Shaping a nanobody against dynein light chain

The target was dynein light chain, a small eukaryotic protein known for clasping short segments of many partners. Its site here was a helix rich in glutamate and glutamine, together with a neighbouring strand and the loop leading into it. Every structure and every binding outcome below was computed, and none was measured.

Target sequence: MAEDLKVVIKSVDMGEEMQSEAIEVTTQAVKQSVQEKDMAAHIKREFDKKYQPTWHCIVGKSFGSYVTHETKHFIYFYIGNLAVLLFKSG

Starting nanobody: QVQLAESGGGLVQAGGSLRLSCAASGRAENLIIMGWFRQAPGKERDFVAGILIRSGYTYYADSVKGRFTITRDNYKNTLYLQMDSLKPEDTAVYYCKGSSYRAGSGRIEDVWGQGTLVTVSS

Folding the sequences together gives this model.
């Protein structure tokens, strides 16, 4: 049982309520999914439902990224050994 | 700190229904996920159902889908598990679990209730 997960926010441009939702949805995704692709899909779909399309999500241990995002709709954080990039672009 | 207290367990006949409750106290505002797990004698503790606190999204183990319903009362900080169409295989100690995250703490922490026994007789 993974009792505790370390959470480190690396970069954020997002309101506090939305940040909390990102952490909540991601925590569930990590605890219930085996593959990083499935985690990303779940997180993206939940955010599209709650905060309107179009969200993008990347989950992995190591990746480079360079993205453009809507103001107040970007978070990049670690949960355990996984990096999570979540942003809205449209 | 968050404390969890289960209630509502008991003896019920197969095909019957039972509703479990889990009262959250202390810093319950830090809860982000709550759920139910169960442990049958000689078995490992298995996931049953969960709910995301902010969104209300619910998810279930395949073995209980369509029979069990997880809900939460925000006013009472109380989690419920409605168990319908109970089978002898559902006999177990049921545990409430919460995952909490406090801003600035840097970690997600799990907390467990004490458990409540459900016995389903044939």
């Amino acid at each position: 049982m993974a009792e505790d997960l370390k959470v480190v926010i690396k970069s954020v441009d997002m309101g506090e309520e939305m940040q909390s939702e990102a952490i909540e949805v991601t925590t569930q995704a990590v605890k219930q999914s085996v593959q990083e692709k499935d985690m990303a899909a779940h997180i993206k779909r939940e955010f599209d439902k709650k905060y309107q399309p179009t969200w993008h999500c990347i989950v992995g241990k190591s990746f480079g990224s360079y993205v453009t995002h809507e103001t107040k709709h970007f978070i990049y954080f670690y949960i355990g050994n996984l990096a999570v990039l979540l942003f809205k672009s449209g | 700190q968050v404390q969890l207290a289960e209630s509502g367990g008991g003896l019920v006949q197969a095909g019957g229904s039972l509703r479990l409750s889990c009262a959250a106290s202390g810093r319950a505002e830090n809860l982000i996920i709550m759920g139910w797990f169960r442990q049958a004698p000689g078995k490992e503790r298995d996931f049953v159902a969960g709910i995301l606190i902010r969104s209300g999204y619910t998810y279930y183990a395949d073995s209980v889908k369509g029979r069990f319903t997880i809900t939460r009362d925000n006013y009472k900080n109380t989690l419920y598990l409605q168990m319908d169409s109970l089978k002898p295989e559902d006999t177990a100690v049921y545990y409430c679990k919460g995952s909490s995250y406090r801003a600035g703490s840097g970690r997600i922490e799990d907390v467990w209730g004490q458990g409540t026994l459900v016995t389903v007789s044939s």

Residues are numbered sequentially along each chain, not by an antibody scheme. At the start, the binder's CDR1 and CDR2 lay mainly on the helix, around target E24 and Q28, while CDR3 ran beside target L5 and V7. Each design was made from the best one so far, which I call the template, and compared with it.

The first swap, I32H in CDR1, made the nanobody a poorer predicted binder than the template. The isoleucine had rested against target E24, whereas with histidine no reliable pose emerged. A flat, polar ring was probably an awkward substitute for an aliphatic side chain on this part of the helix.

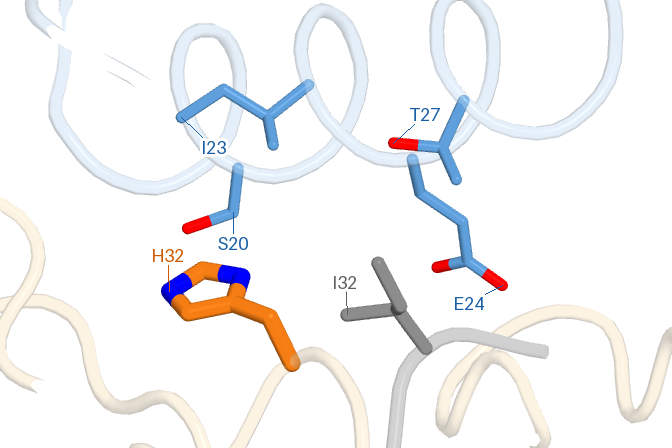
Binder swap I32H near target S20, I23, E24 and T27, with the old side chain gray, the new one orange and target residues blue. The close-ups each come from a single predicted structure, whose polar contacts are dashed; the text counts only contacts that most of the models share.

With I32A in place, predicted binding fell sharply. Again the complex could not be modelled with confidence. Alanine is nonpolar but too short to cover target E24 as isoleucine had, so the two swaps together suggested that this position needed both bulk and aliphatic character. I32 stayed.

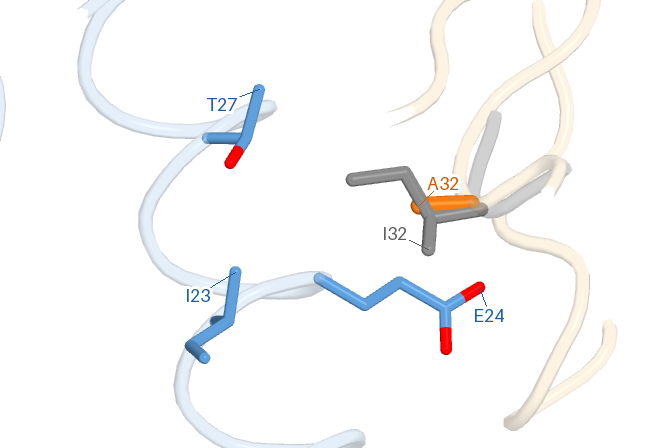
I32A, with the variant laid onto the earlier design's pose, beside target I23, E24 and T27.

The binder was next altered by I53V in CDR2, and its modelled grip stayed about as it was. I53 had made a backbone hydrogen bond to target E24, which the valine only grazed. Neither that bond nor the extra carbon seemed to matter much, and the template was unchanged.

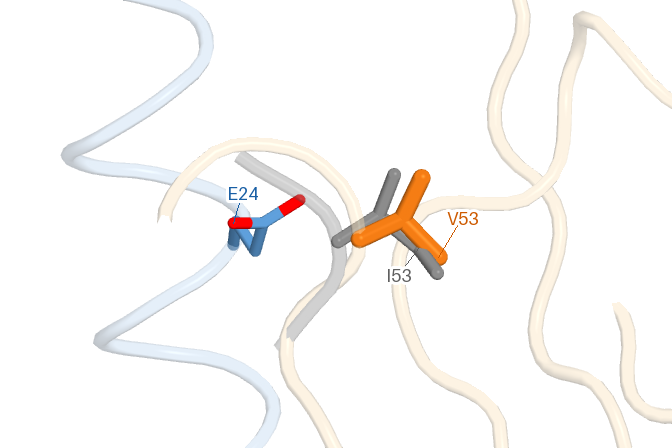
I53V beside target E24.

For S99F in CDR3, the calculation gave tighter binding. The serine had only brushed target K31, and the phenylalanine did no more with target E3, but the whole pose shifted. Binder framework residues F37 and F47 came against target E3, and binder I32 moved from target E24 to the hydrophobic I23. Meanwhile, binder I33 left target Q28 and binder I53 lost its backbone bond. The gain probably came from this reseating more than from any contact of the ring itself. This design became the template.

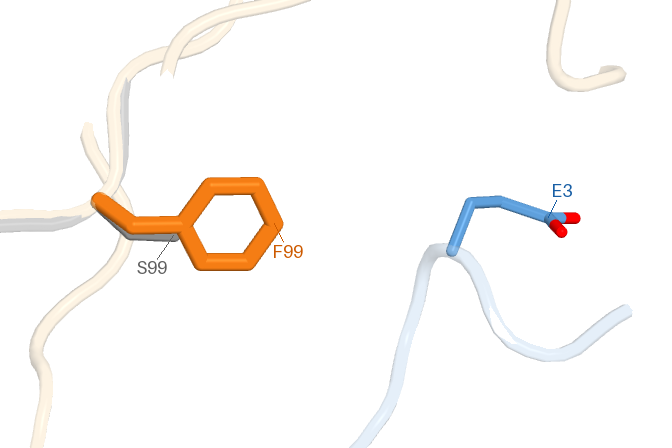
S99F near target E3, with the old binder laid onto the new pose.

In the Y57V variant, the predicted hold on the target was much weaker. This CDR2 tyrosine had been lying on target Q28 and Q32, and with valine there was no trustworthy pose. A short, branched side chain presumably could not reach that stretch of the helix, so Y57 stayed.

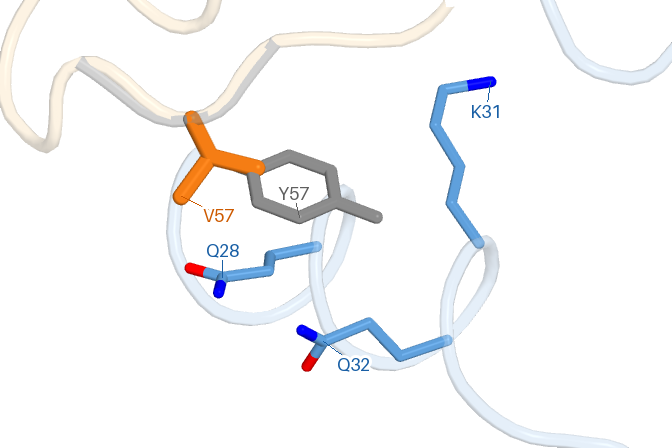
Y57V, with the variant laid onto the earlier design's pose, near target Q28, K31 and Q32.

Taken alone, S55N in CDR2 was expected to bind far less tightly than the template. The serine had hydrogen-bonded to target E24 through both backbone and side chain, and the asparagine variant found no convincing placement. Asparagine can donate hydrogen bonds too, so I suspect its larger amide did not fit where the hydroxyl had. The serine was kept.

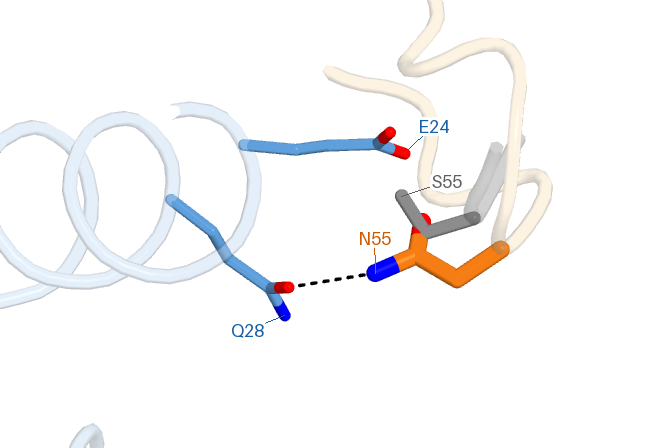
S55N near target E24 and Q28.

Relative to the template, I108M in CDR3 gave a roughly equivalent predicted binder. The isoleucine had packed on target V7 and paired with its backbone, while the methionine lay on target I23 in a shifted pose. Among other changes, binder I32 gained target S20 and binder I53 recovered its bond to target E24, but binder Y101 left target I9 and binder I33 left target T27. The exchanges apparently cancelled, and the swap was not carried forward.

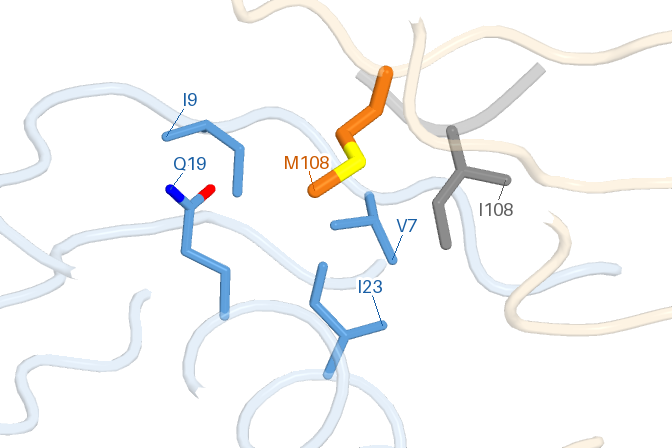
I108M among target V7, I9, Q19 and I23.

With I33E in CDR1, predicted binding rose. The isoleucine had packed on target T27, whereas the glutamate only skimmed T27 and K31. An acid near that lysine is chemically sensible, although no salt bridge formed in this model. Elsewhere, binder F47 and Y59 picked up target A2, the framework contacts with target E3 disappeared, and binder K97 lost a salt bridge to target D4. These contacts did not clearly explain the gain. E33 joined F99 in the template.

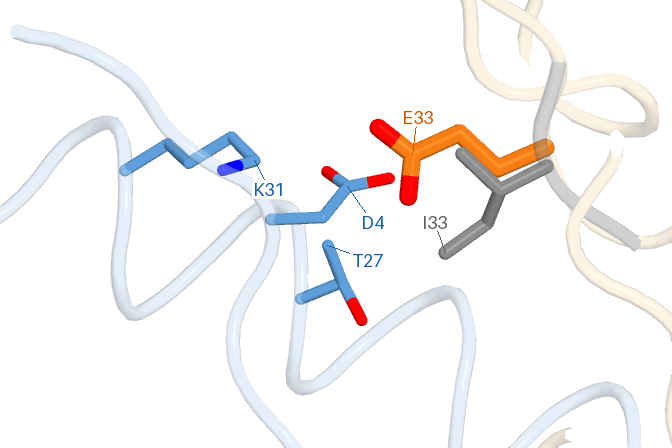
I33E near target D4, T27 and K31.

The binder was then altered by E33A and R54M together, which greatly loosened its modelled grip. E33 had made only light contact, but R54 in CDR2 had formed salt bridges with target E17 and E21, packed on E21 and E24, and bonded to E24 through its backbone. Without them, the pose was uncertain. Losing the arginine's charge was a plausible cause, but the two swaps could not be separated, and neither was kept.

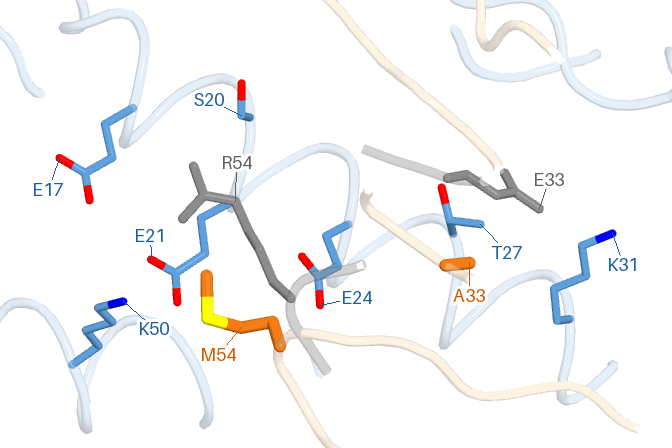
R54M and E33A with target E17, S20, E21, E24, T27, K31 and K50.

For R54G, the computed binding was far weaker, again with no dependable pose. Glycine gave up both the positive charge facing target E17 and E21 and the long stem lying across E21 and E24, and it may also have made the loop more flexible. The arginine stayed, apparently valuable despite the like charge of target K50 nearby.

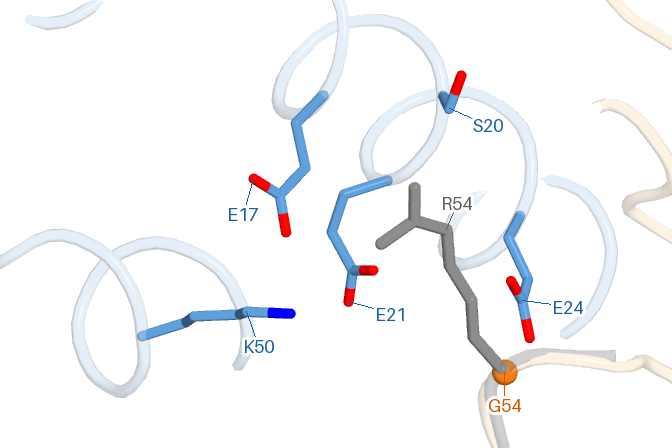
R54G near target E17, S20, E21, E24 and K50.

In the L52F variant, the modelled hold was weaker. This CDR2 leucine had sat on target E24, T27 and Q28, and phenylalanine kept those contacts while reaching K31 as well. Binder E33 even formed a salt bridge with that lysine. However, binder S55 lost its side-chain hydrogen bond to target E24, and binder F47 and Y59 left target A2. The larger ring may have disturbed its neighbours' fit, and leucine was retained.

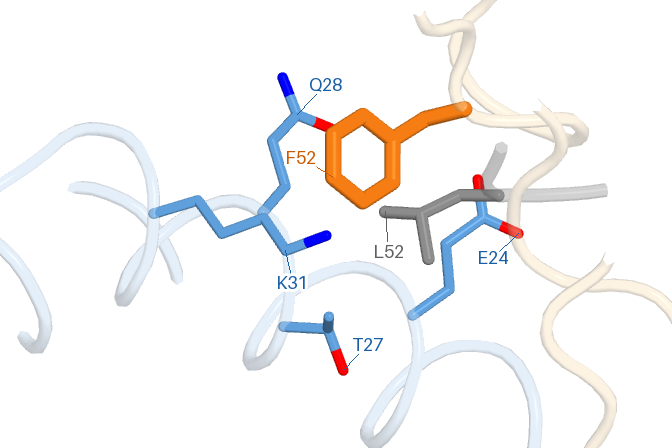
L52F against target E24, T27, Q28 and K31.

On its own, G106L in CDR3 was expected to bind less tightly than the template. The glycine had paired with the backbone of target I9. Leucine preserved that bond and added packing on I9, and binder I108 gained a backbone bond to target V7, so the contacts did not account for the decline. Perhaps the loop needed a conformation that comes easily to glycine, which remained in place.

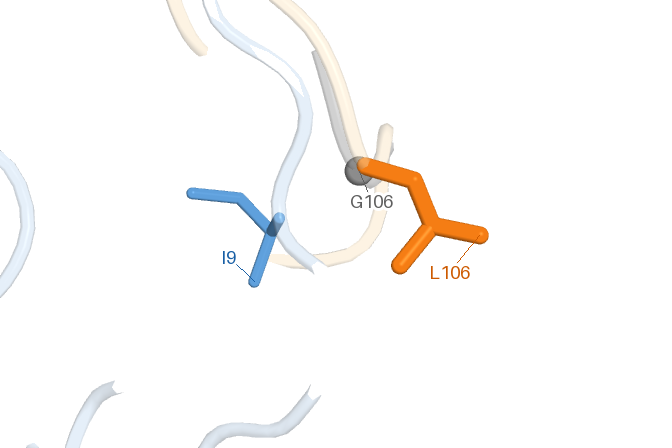
G106L beside target I9.

Relative to the template, I108T made the nanobody a much better predicted binder. In this template the isoleucine had simply packed on target V7 and I23. Threonine kept that packing, paired with V7 backbone to backbone, and added a side-chain hydrogen bond to the V7 backbone. Being branched like isoleucine but carrying a hydroxyl, it seemed well suited to a strand edge beside a hydrophobic patch, offering something methionine could not.

Further off, binder E33 formed the salt bridge with target K31 and binder I32 gained target S20 and E24, while binder S55 lost its side-chain bond to E24 and binder Y59 left target A2. This design became the template.

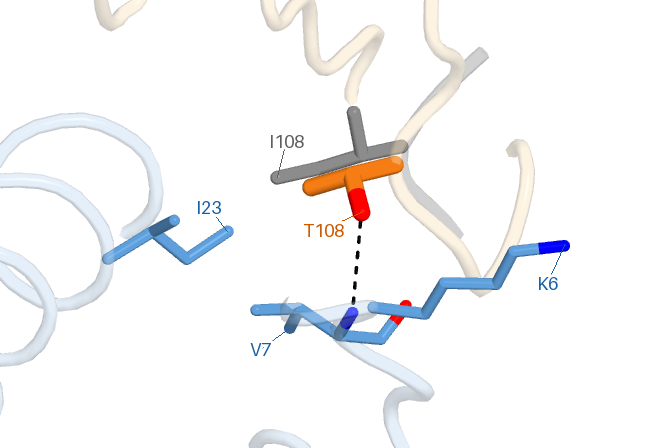
I108T near target K6, V7 and I23.

With R107I in CDR3, predicted binding fell. The arginine had only grazed target V7, V8 and I9, and the isoleucine made no lasting contact. Yet the flanking binder residues G106 and T108 lost their backbone pairing with target I9 and V7, and binder R54 lost a salt bridge to target E24. Gains elsewhere, including a salt bridge from binder K97 to target D4, did not compensate. I infer that R107 helped keep the loop aligned with the strand, and it stayed.

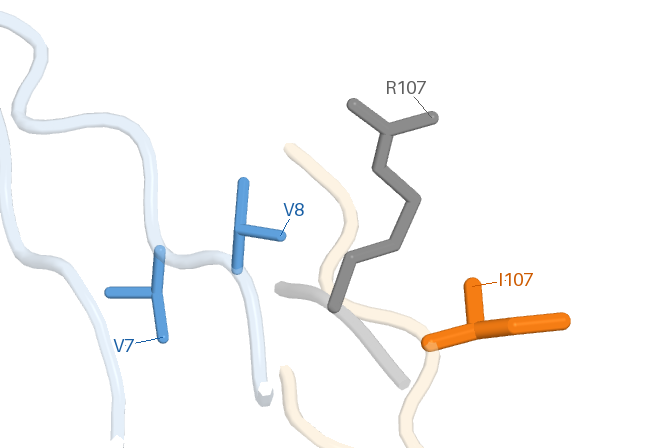
R107I beside target V7 and V8.

The binder was altered by R54D and T108P together, and its predicted grip loosened greatly, leaving no credible pose. R54 had been salt-bridged to target E17 and E24, where aspartate would set acid against acid. T108 had been bonded to the backbone of target V7, and proline has neither its backbone NH nor its hydroxyl. Either swap could have done the damage, and both were dropped.

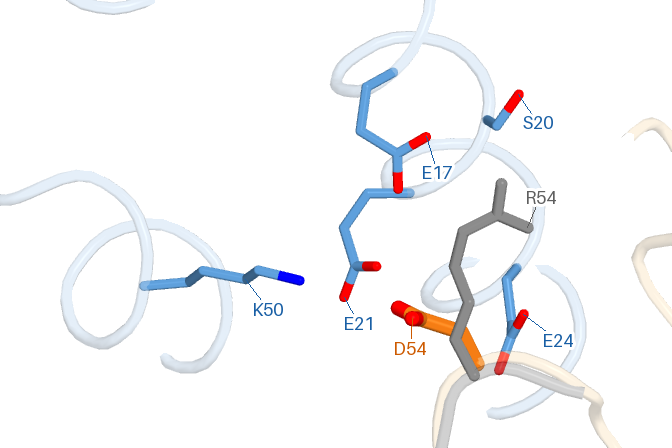
R54D, with the variant laid onto the earlier design's pose, near target E17, S20, E21, E24 and K50.

For Y57R in CDR2 combined with S100V in CDR3, the calculation gave tighter binding. The tyrosine had covered target Q28 and Q32, and the arginine kept only Q28, though its length presumably gave it the reach valine had lacked. Neither residue at binder position 100 touched the target consistently. Binder F99 gained packing on target L5, while hydrogen bonds were lost from binder S55 to target Q28 and from binder Y59 to target M1 and K31. The contacts offered no clear explanation, and neither swap could be credited alone. Both entered the template.

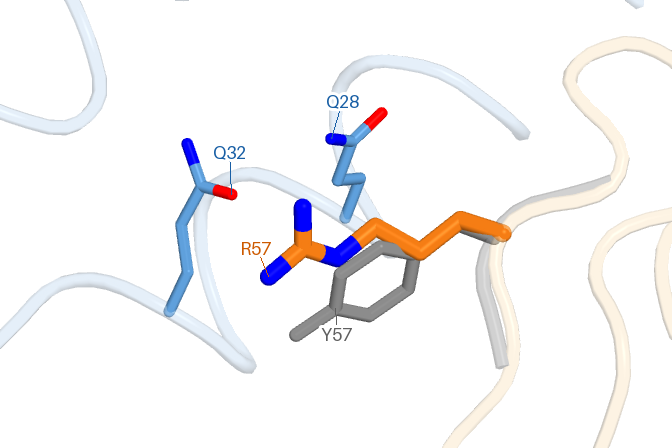
Y57R near target Q28 and Q32.

In the R54F variant, the predicted hold was weaker. Phenylalanine kept the backbone bond to target E24, packed on S20, E21 and E24, and left binder I53 bonded to E24 as well, but the salt bridges to target E17 and E24 were gone. Bulk thus seemed enough to preserve a pose, though not to replace the charge. The arginine was kept.

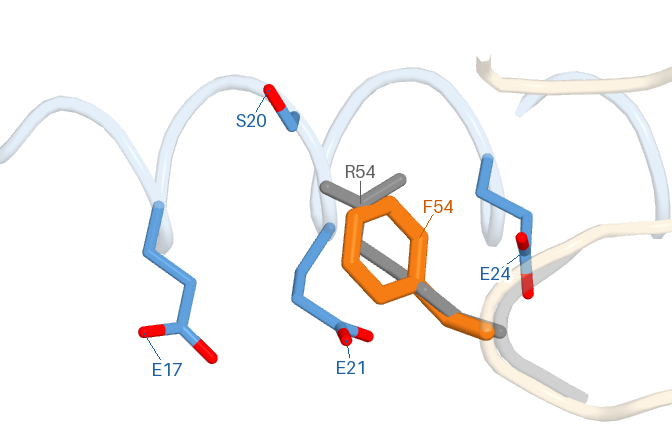
R54F against target E17, S20, E21 and E24.

The best design overall was therefore the one made with Y57R and S100V, which also carried S99F, I33E and I108T. It had a confidently modelled interface and was predicted to bind far better than the starting nanobody.

Final nanobody: QVQLAESGGGLVQAGGSLRLSCAASGRAENLIEMGWFRQAPGKERDFVAGILIRSGRTYYADSVKGRFTITRDNYKNTLYLQMDSLKPEDTAVYYCKGFVYRAGSGRTEDVWGQGTLVTVSS

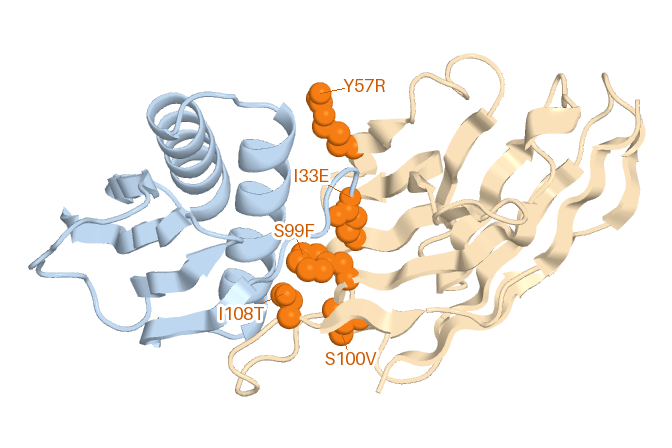
The final complex, with the target pale blue, the binder pale orange and side chains that differ from the start as orange spheres.

Along the target helix, the predictions favored an arginine at binder position 54 facing target E17, E21 and E24, and a small serine at 55 bonding to E24. They favored aliphatic packing from binder I32 and L52, an acid at 33 near target K31, and a long side chain at 57 reaching target Q28. Along the strand, they favored backbone pairing with target I9 and V7 through binder G106 and T108, with the threonine hydroxyl adding its own bond and R107 retained between them. Phenylalanine was preferred at 99, where it ended up on target L5, while 53 tolerated valine.

The predictions argued against shortening binder residues 32 or 57 to alanine or valine, putting histidine at 32, removing the positive charge at 54, or enlarging 52, 55 or 106. Extra contact was not enough by itself, and the favored designs matched the helix's charges while keeping CDR3 in register with the strand.